# A minibinder against glycerol-3-phosphate cytidylyltransferase

The target is a glycerol-3-phosphate cytidylyltransferase from Geminocystaceae, or possibly one domain of it. Its binding site combines a helical patch, an adjoining strand and nearby loops, with aromatic, aliphatic and charged side chains all present.

Target sequence: MEQLSRHIVYTAGTFDLLHKGHVELFRKCNQIGNFLIVVLNTDNFIETYKGQPPILSYEEREAIIITNSFVNQVIPNVECEKCFYTIKNHAVAHGYGNMFSIVIGDDWNSENYPIQMGVSNIDLDLFHRVVKYVPRYKGISTTDIKNRIIKQWQKSSDCGEK

Starting binder, 80 residues: ETLMVLLHRVYGEIIEEADEEVDDDSEEGEEYRVEVRNLFNDTAVEFLDENEGSTKSDEELYEEFRARIRRRVAVLRREF

Predicted starting complex, target first:
Amino acid sequence: MEQLSRHIVYTAGTFDLLHKGHVELFRKCNQIGNFLIVVLNTDNFIETYKGQPPILSYEEREAIIITNSFVNQVIPNVECEKCFYTIKNHAVAHGYGNMFSIVIGDDWNSENYPIQMGVSNIDLDLFHRVVKYVPRYKGISTTDIKNRIIKQWQKSSDCGEK
Amino acid sequence: ETLMVLLHRVYGEIIEEADEEVDDDSEEGEEYRVEVRNLFNDTAVEFLDENEGSTKSDEELYEEFRARIRRRVAVLRREF
Repeated sequence: MEQLSRHIVYTAGTFDLLHKGHVELFRKCNQIGNFLIVVLNTDNFIETYKGQPPILSYEEREAIIITNSFVNQVIPNVECEKCFYTIKNHAVAHGYGNMFSIVIGDDWNSENYPIQMGVSNIDLDLFHRVVKYVPRYKGISTTDIKNRIIKQWQKSSDCGEK
Repeated sequence: ETLMVLLHRVYGEIIEEADEEVDDDSEEGEEYRVEVRNLFNDTAVEFLDENEGSTKSDEELYEEFRARIRRRVAVLRREF
């Protein structure tokens, strides 16, 4: 085992109300590399990007994520515009060079094209070398969980407020 | 202009065609769209490494790559 090189994998997201779909993404990351770093969107980043704060704070989400057996490290994503550069800068600072992967699983359908993500032309080679796409897990979503909570709350309120 | 920038023009074309060909909501369609994106990345990296230091024109390289990726995508499509 000490002869195996470390293969760093980054995956970024909000991971609010952590669910099985998020854990499946982490599991797929573990199939691609052997050291998973979760790049976790800060509350300010989420509010800027989505117009709403997350249900759970950064600290609450971090605490849950780091207990997951597939996850080795959590770092914050504070850059509003470009997660790619948060990752690239972290990899450079820690001497990983270009020997890492970025797994894109949750947001790739609508906003994760290289040009739409603002990846500069000089970084397109690196982008295509390190990025791997995985399918989204379709069985559950944060929106599904929110809807279940709202529905149960309305039911409880209807029962108690006739 | 780097060769990867030229190959990236093919990326947009291939992705748009793949997205139009399948249903966004189906598991099989999403898997296909994911596989096309990964196939492009692998093919582009392979092609760049093969042609490092090449004396071919950018247009020759672009057309060779475009033909290669389109052929590979066609093969992939048959699996879906």

The binder meets the site with its first two helices. Each candidate adds swaps to the parent, the best design so far, and is compared with it. Every structure and every change in binding comes from a computer model judging predicted interfaces, with nothing measured.

## The helices and the target's charged loop

H8T+E30Q comes out behind in the prediction. In the parent, binder H8 on helix 1 lies against target P114 and L124 and hydrogen bonds to H128, whereas threonine touches only M117. On helix 2, E30 forms salt bridges with target R136 and K138. Neutral glutamine cannot form these and simply rests against K138. Either swap could be responsible.

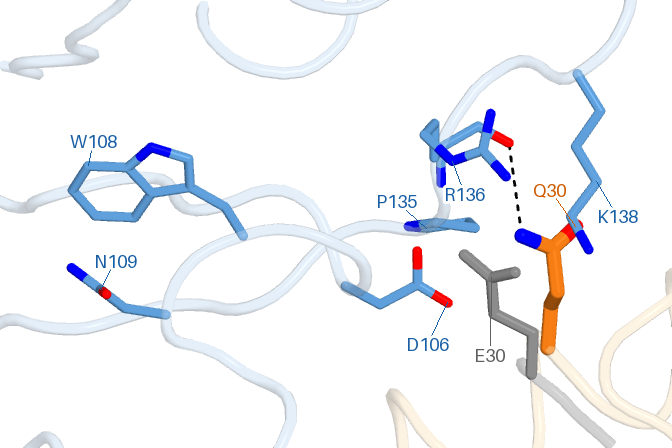
E30Q near target W108, P135, R136 and K138, with the old side chain in gray, the new one in orange and target residues in blue. Only one of the repeated predictions is pictured each time, with dashes for its possible hydrogen bonds; only those that persist from model to model count as bonds in the text.

With H8W+R33V, the modelled interaction gets much weaker. Tryptophan still reaches target P114 and H128, but without the hydrogen bond. The short valine loses the contact R33 makes with target W108, and binder E30, V34 and R37 leave that ring too. The wider loss around W108 may contribute to the result.

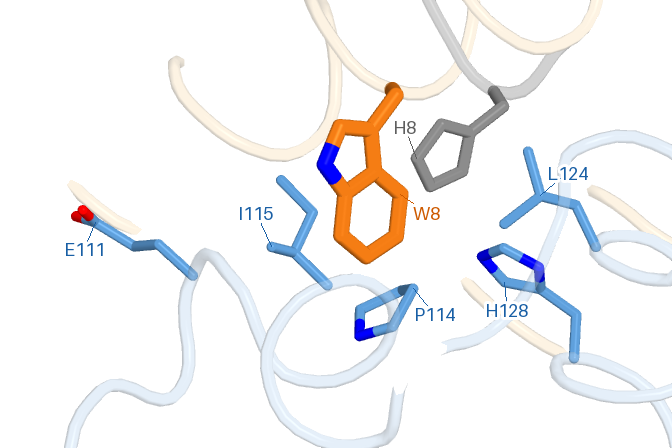
H8W with target E111, P114, I115, L124 and H128.

R33T+N38L is predicted to bind far worse, and the model cannot place it reliably. In the parent, R33 touches target W108, while N38 hydrogen bonds to the backbone of target Y133. Leucine is close to asparagine in size but has no polar group to offer that backbone, a plausible cause alongside the shortening at position 33.

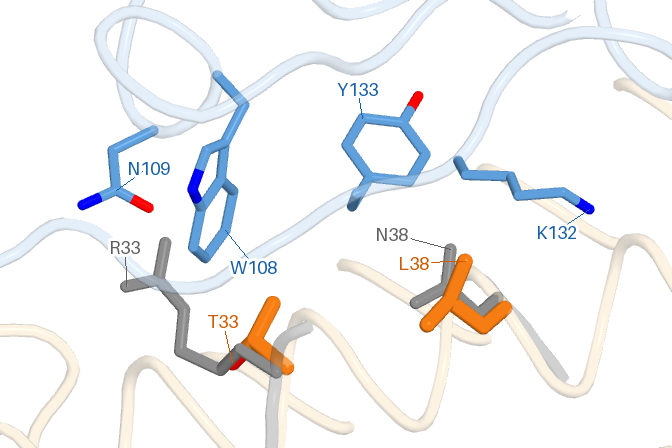
N38L and R33T, laid onto the parent's pose, with target W108, N109, K132 and Y133.

E27N+D49H is far inferior by the score. Binder E27 has no lasting contact, and asparagine only grazes target K138. D49 forms a salt bridge with target R129, whereas histidine finds no stable partner. The missing charge pair is the likelier explanation, although both swaps remove a negative charge.

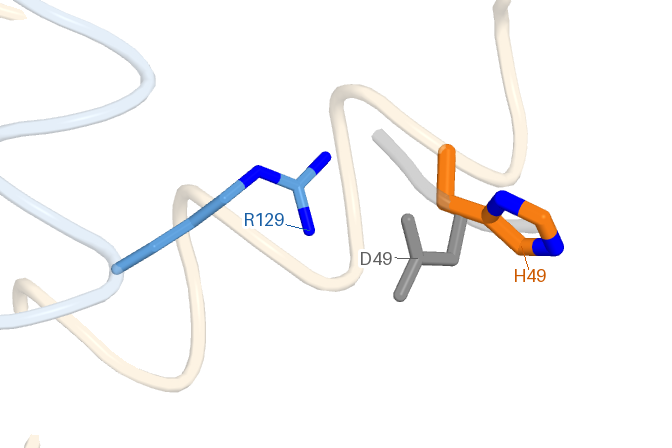
D49H beside target R129.

H8F+Y11W falls well behind in the prediction. Phenylalanine keeps the contact with target L124 but cannot hydrogen bond to H128. Tryptophan spreads from target H128, which Y11 touches, onto Y113 and Y133. Meanwhile binder M4 loses H128 and V5 loses N121, suggesting that the larger rings unseat the start of helix 1.

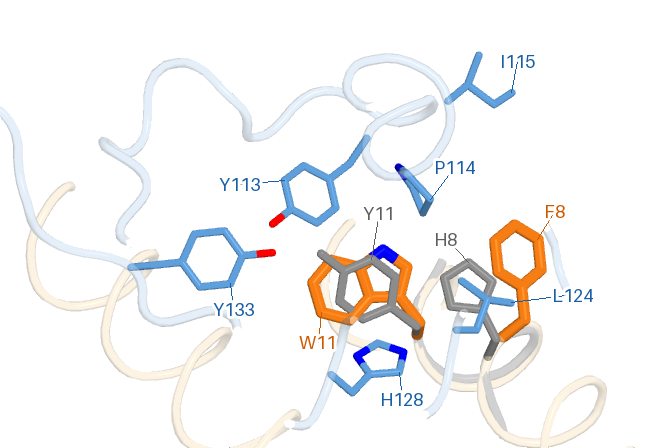
Y11W and H8F among target Y113, P114, I115, L124, H128 and Y133.

## Along the target's strand and helical patch

H8T+V34A is predicted to bind better and becomes the parent. Alanine gives up valine's contact with target W108 but stays against Y133, V134 and P135. The binder shifts: T8 now meets target Y113 and I115, and binder E31 and A44 gain P135 and H128, respectively. A smaller side chain at 34 may let helix 2 settle closer to the strand. Since H8T also appears in a losing candidate, its effect is unclear.

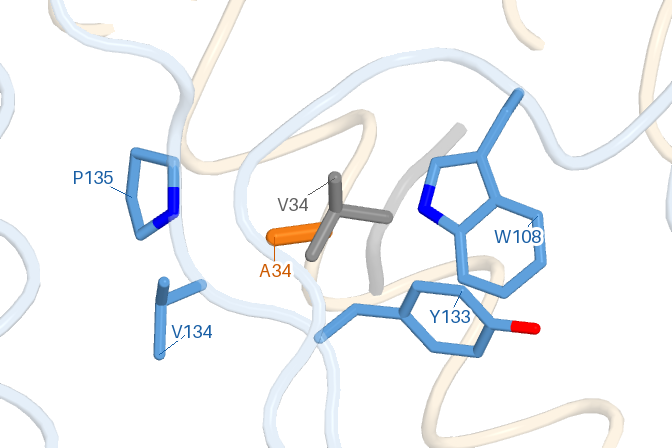
V34A facing target W108, Y133, V134 and P135.

The modelled interaction weakens with Y11A+E30R. Alanine still touches target Y113, though with much less surface than tyrosine. Arginine hydrogen bonds to the backbone of target R136, but E30's salt bridge is gone and a positive charge now sits by R136 and K138. The pose shifts, and both lost surface and repulsion may count against it.

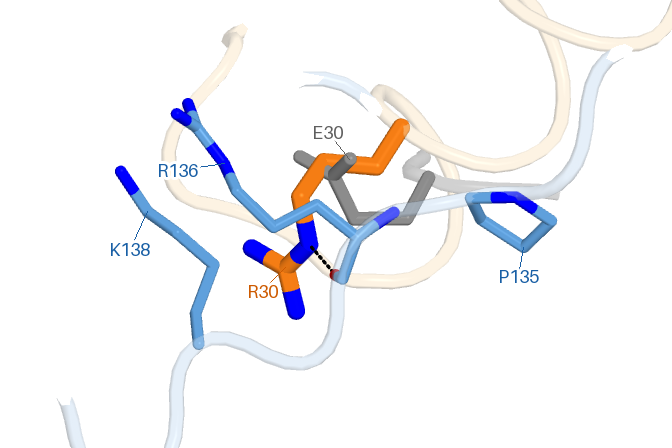
E30R beside target P135, R136 and K138.

Y11L+L48R is predicted to bind much worse, with no dependable placement on the target. In the parent, Y11 rests against target Y113 and L48 against target L124. The swaps remove an aromatic ring from the first contact and bring a charge to the second, nonpolar one. How the cost divides is unknown.

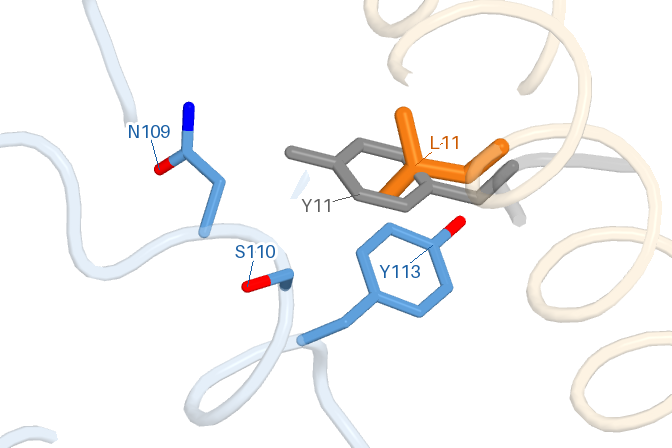
Y11L, laid onto the parent's pose, near target N109, S110 and Y113.

By the score, L7W+N41L is greatly inferior. Binder L7 lies against target Y113 and L124, and tryptophan trades both for H128. Leucine at 41 touches target H128, V131 and Y133 but forfeits asparagine's hydrogen bond to the V131 backbone. Added nonpolar bulk appears to be a poor substitute for polar pairing here.

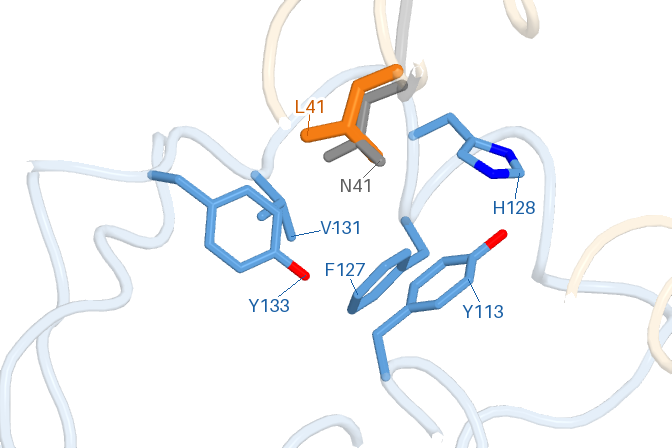
N41L with target Y113, F127, H128, V131 and Y133.

N38L+V45Y comes out far behind in the prediction, and its position on the target is uncertain. Leucine again removes the side chain that bonds to the backbone of target Y133. Binder V45 sits against target H128 and R129 in the parent, where a tyrosine ring may be too large.

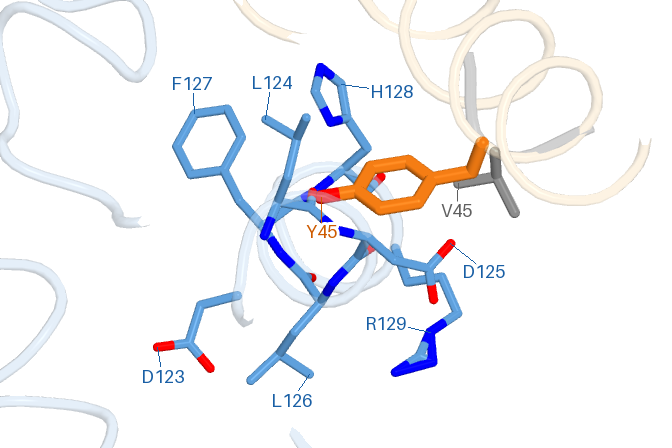
V45Y, laid onto the parent's pose, beside target residues D123 through R129.

For N38W+A44N, the modelled interaction is much weaker, and no trustworthy pose emerges. Tryptophan puts a large ring where N38 pairs with the target Y133 backbone, and asparagine enlarges the small A44 next to target H128. Each candidate that replaces N38 fails to dock convincingly, which points to that residue, although it never changes alone.

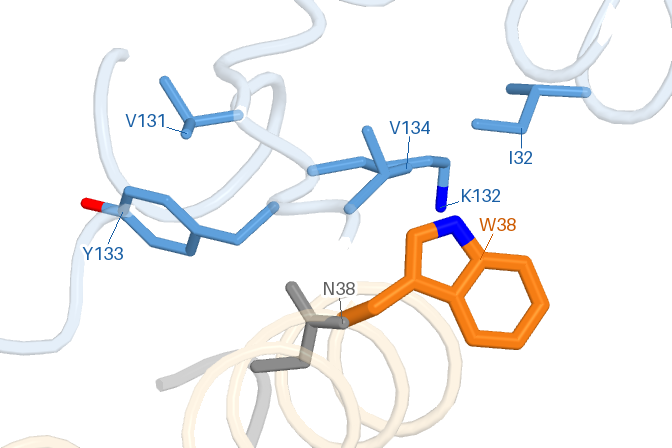
N38W near target I32, V131, K132, Y133 and V134.

Y11F+A34F is predicted to bind far worse and also lacks a reliable pose. Phenylalanine at 11 removes only a hydroxyl from the residue touching target Y113. At 34, it puts a whole ring where a methyl group meets target Y133, V134 and P135, so crowding there is the more natural suspect.

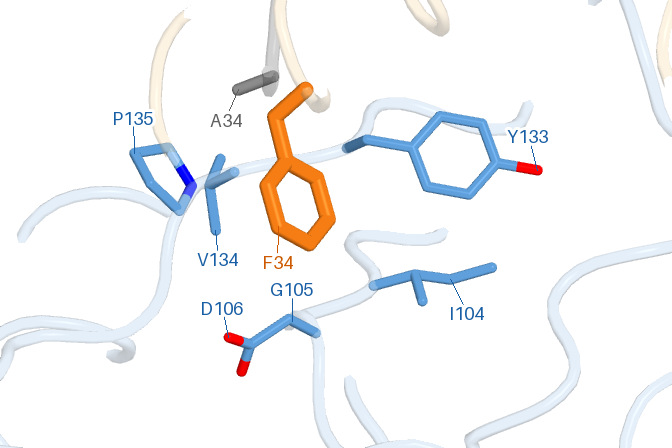
A34F with target I104, G105, D106, Y133, V134 and P135.

L7F+N41H is inferior by the score. Phenylalanine keeps target L124 but exchanges Y113 for H128. Histidine at 41 hydrogen bonds to target H128 and touches F127, V131 and Y133, while losing the bond to the V131 backbone. Keeping a polar group may explain why this costs less than L7W+N41L, but position 7 differs too.

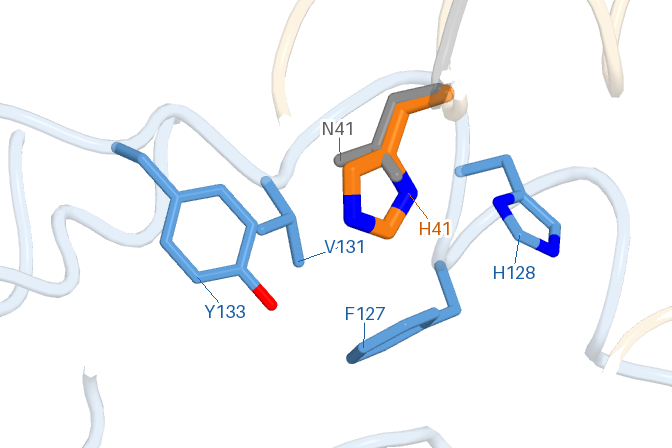
N41H among target F127, H128, V131 and Y133.

## Helix 1, the connecting loop and the surroundings of target H128

G12P+E27D comes out ahead in the prediction, and both swaps carry forward. Glycine has no lasting contact, while proline reaches target E111. Neither acid at 27 holds on to the target. The pose shifts, returning binder M4 to target D125 and H128, and V5 to N121. Proline usually disrupts a helix, so it may help by reshaping helix 1, though the contacts do not establish this.

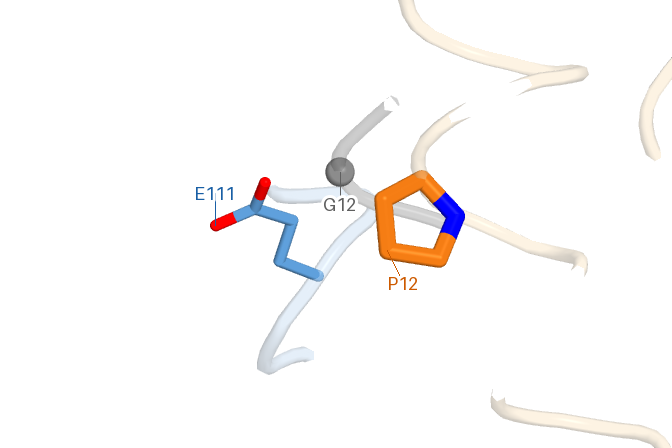
G12P next to target E111.

P12A+E30Q is predicted to bind worse. Alanine loses proline's contact with target E111, and binder M4 and V5 slip off H128 and N121. Glutamine stays against target P135, R136 and K138 without salt bridges, while binder D24 and D25 pair with R136 and K138 in its place. That apparent compensation makes the loss of proline a plausible cause.

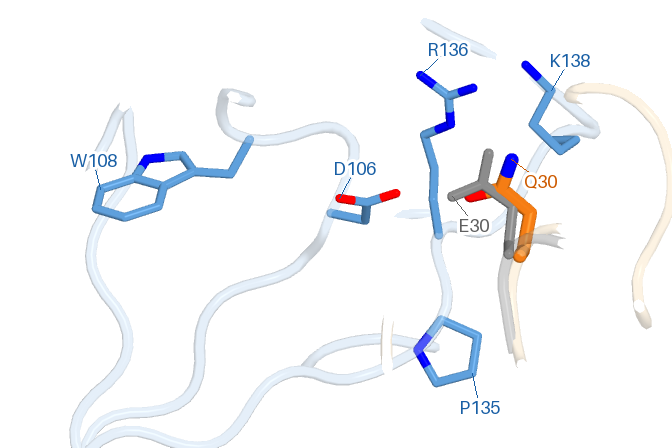
E30Q with target D106, W108, P135, R136 and K138.

With V5A+N41S, the modelled interaction gets stronger, making this the new parent. Alanine keeps valine's contact with target N121. In the outgoing parent N41 merely touches target H128, whereas serine also hydrogen bonds to it. Binder T8 gains its own hydrogen bond to H128 and a contact with L124, and T2 bonds to the N121 backbone. Together, the smaller side chains seem to let both helices fit the helical patch more closely.

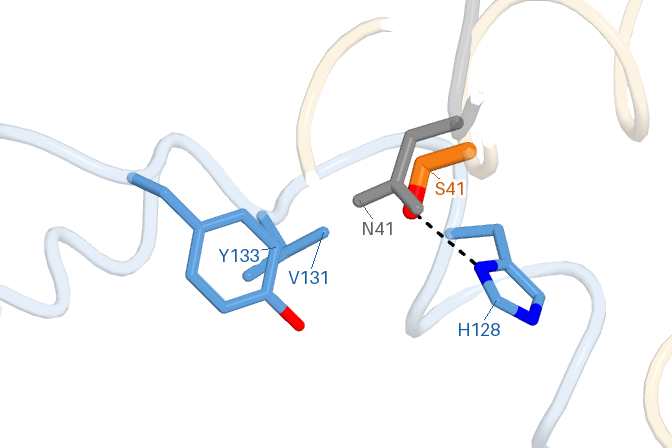
N41S with target H128, V131 and Y133.

S26T+E30Q is about level by the score, so the parent stays. Loop position 26 has no steady contact as either serine or threonine. Glutamine loses the salt bridges to target R136 and K138, but touches P135 and K138 and hydrogen bonds to the R136 backbone. In this setting, the charge at 30 appears dispensable.

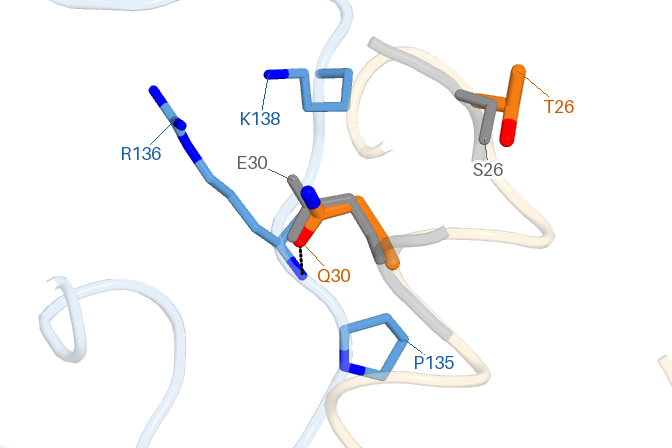
E30Q and S26T near target P135, R136 and K138.

D25E+E30Q is predicted to bind about as well as the parent and is not kept. Binder D25 only brushes target K138, while the longer glutamate forms a salt bridge with it. This may offset the salt bridges lost at 30, where glutamine rests against target P135 and K138. Binder Y11 also loses its contact with target Y113.

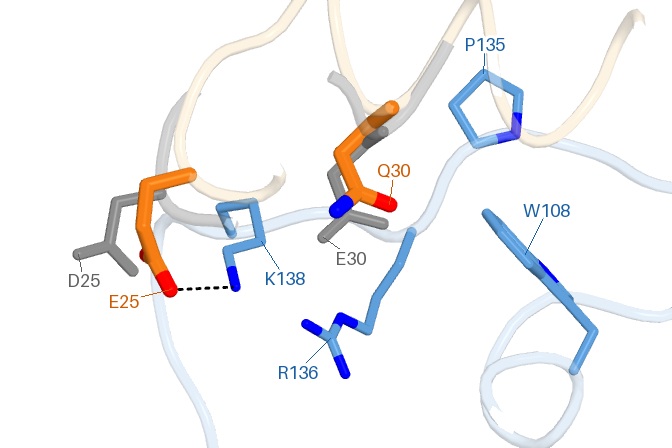
E30Q and D25E near target W108, P135, R136 and K138.

## The interface as a whole

The best design carries V5A+H8T+G12P+E27D+V34A+N41S. It is predicted to bind far better than the start, and the model is confident of its interface.

Final binder: ETLMALLTRVYPEIIEEADEEVDDDSDEGEEYRAEVRNLFSDTAVEFLDENEGSTKSDEELYEEFRARIRRRVAVLRREF

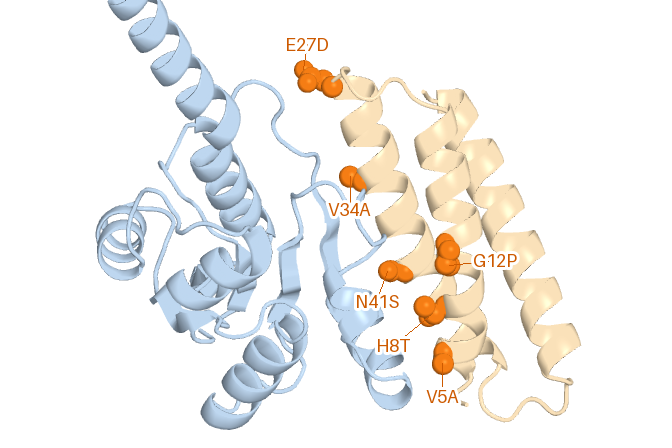
The final complex, with the target in pale blue, the binder in pale orange and the side chains that differ from the start as orange spheres.

The predictions favor small side chains at the center of this interface, with well-placed polar groups. On binder helix 2, that means alanine at 34 against target Y133, V134 and P135, asparagine at 38 for the Y133 backbone, and serine at 41 for H128. On helix 1, they favor alanine at 5 by target N121 and threonine at 8, bonding to H128 from the other helix. Around these, binder M4, F40, V45 and L48 cover the helical patch, R37 meets target W108 and Y133, and Y11 and P12 lie against Y113.

At the edges, the predictions favor complementary charges: binder D49 for target R129, R33 for D107, and an acid near R136 and K138. E30 supplies that acid, although glutamine is tolerated in the best design.

The model disfavors candidates with large rings at binder positions 7, 8, 34, 38 or 45, replacements for Y11, leucine at 38 or 41, short side chains at 33, arginine at 30 or 48, or the loss of D49. Because every swap comes with a partner, these are patterns across candidates, and no single residue's share is settled.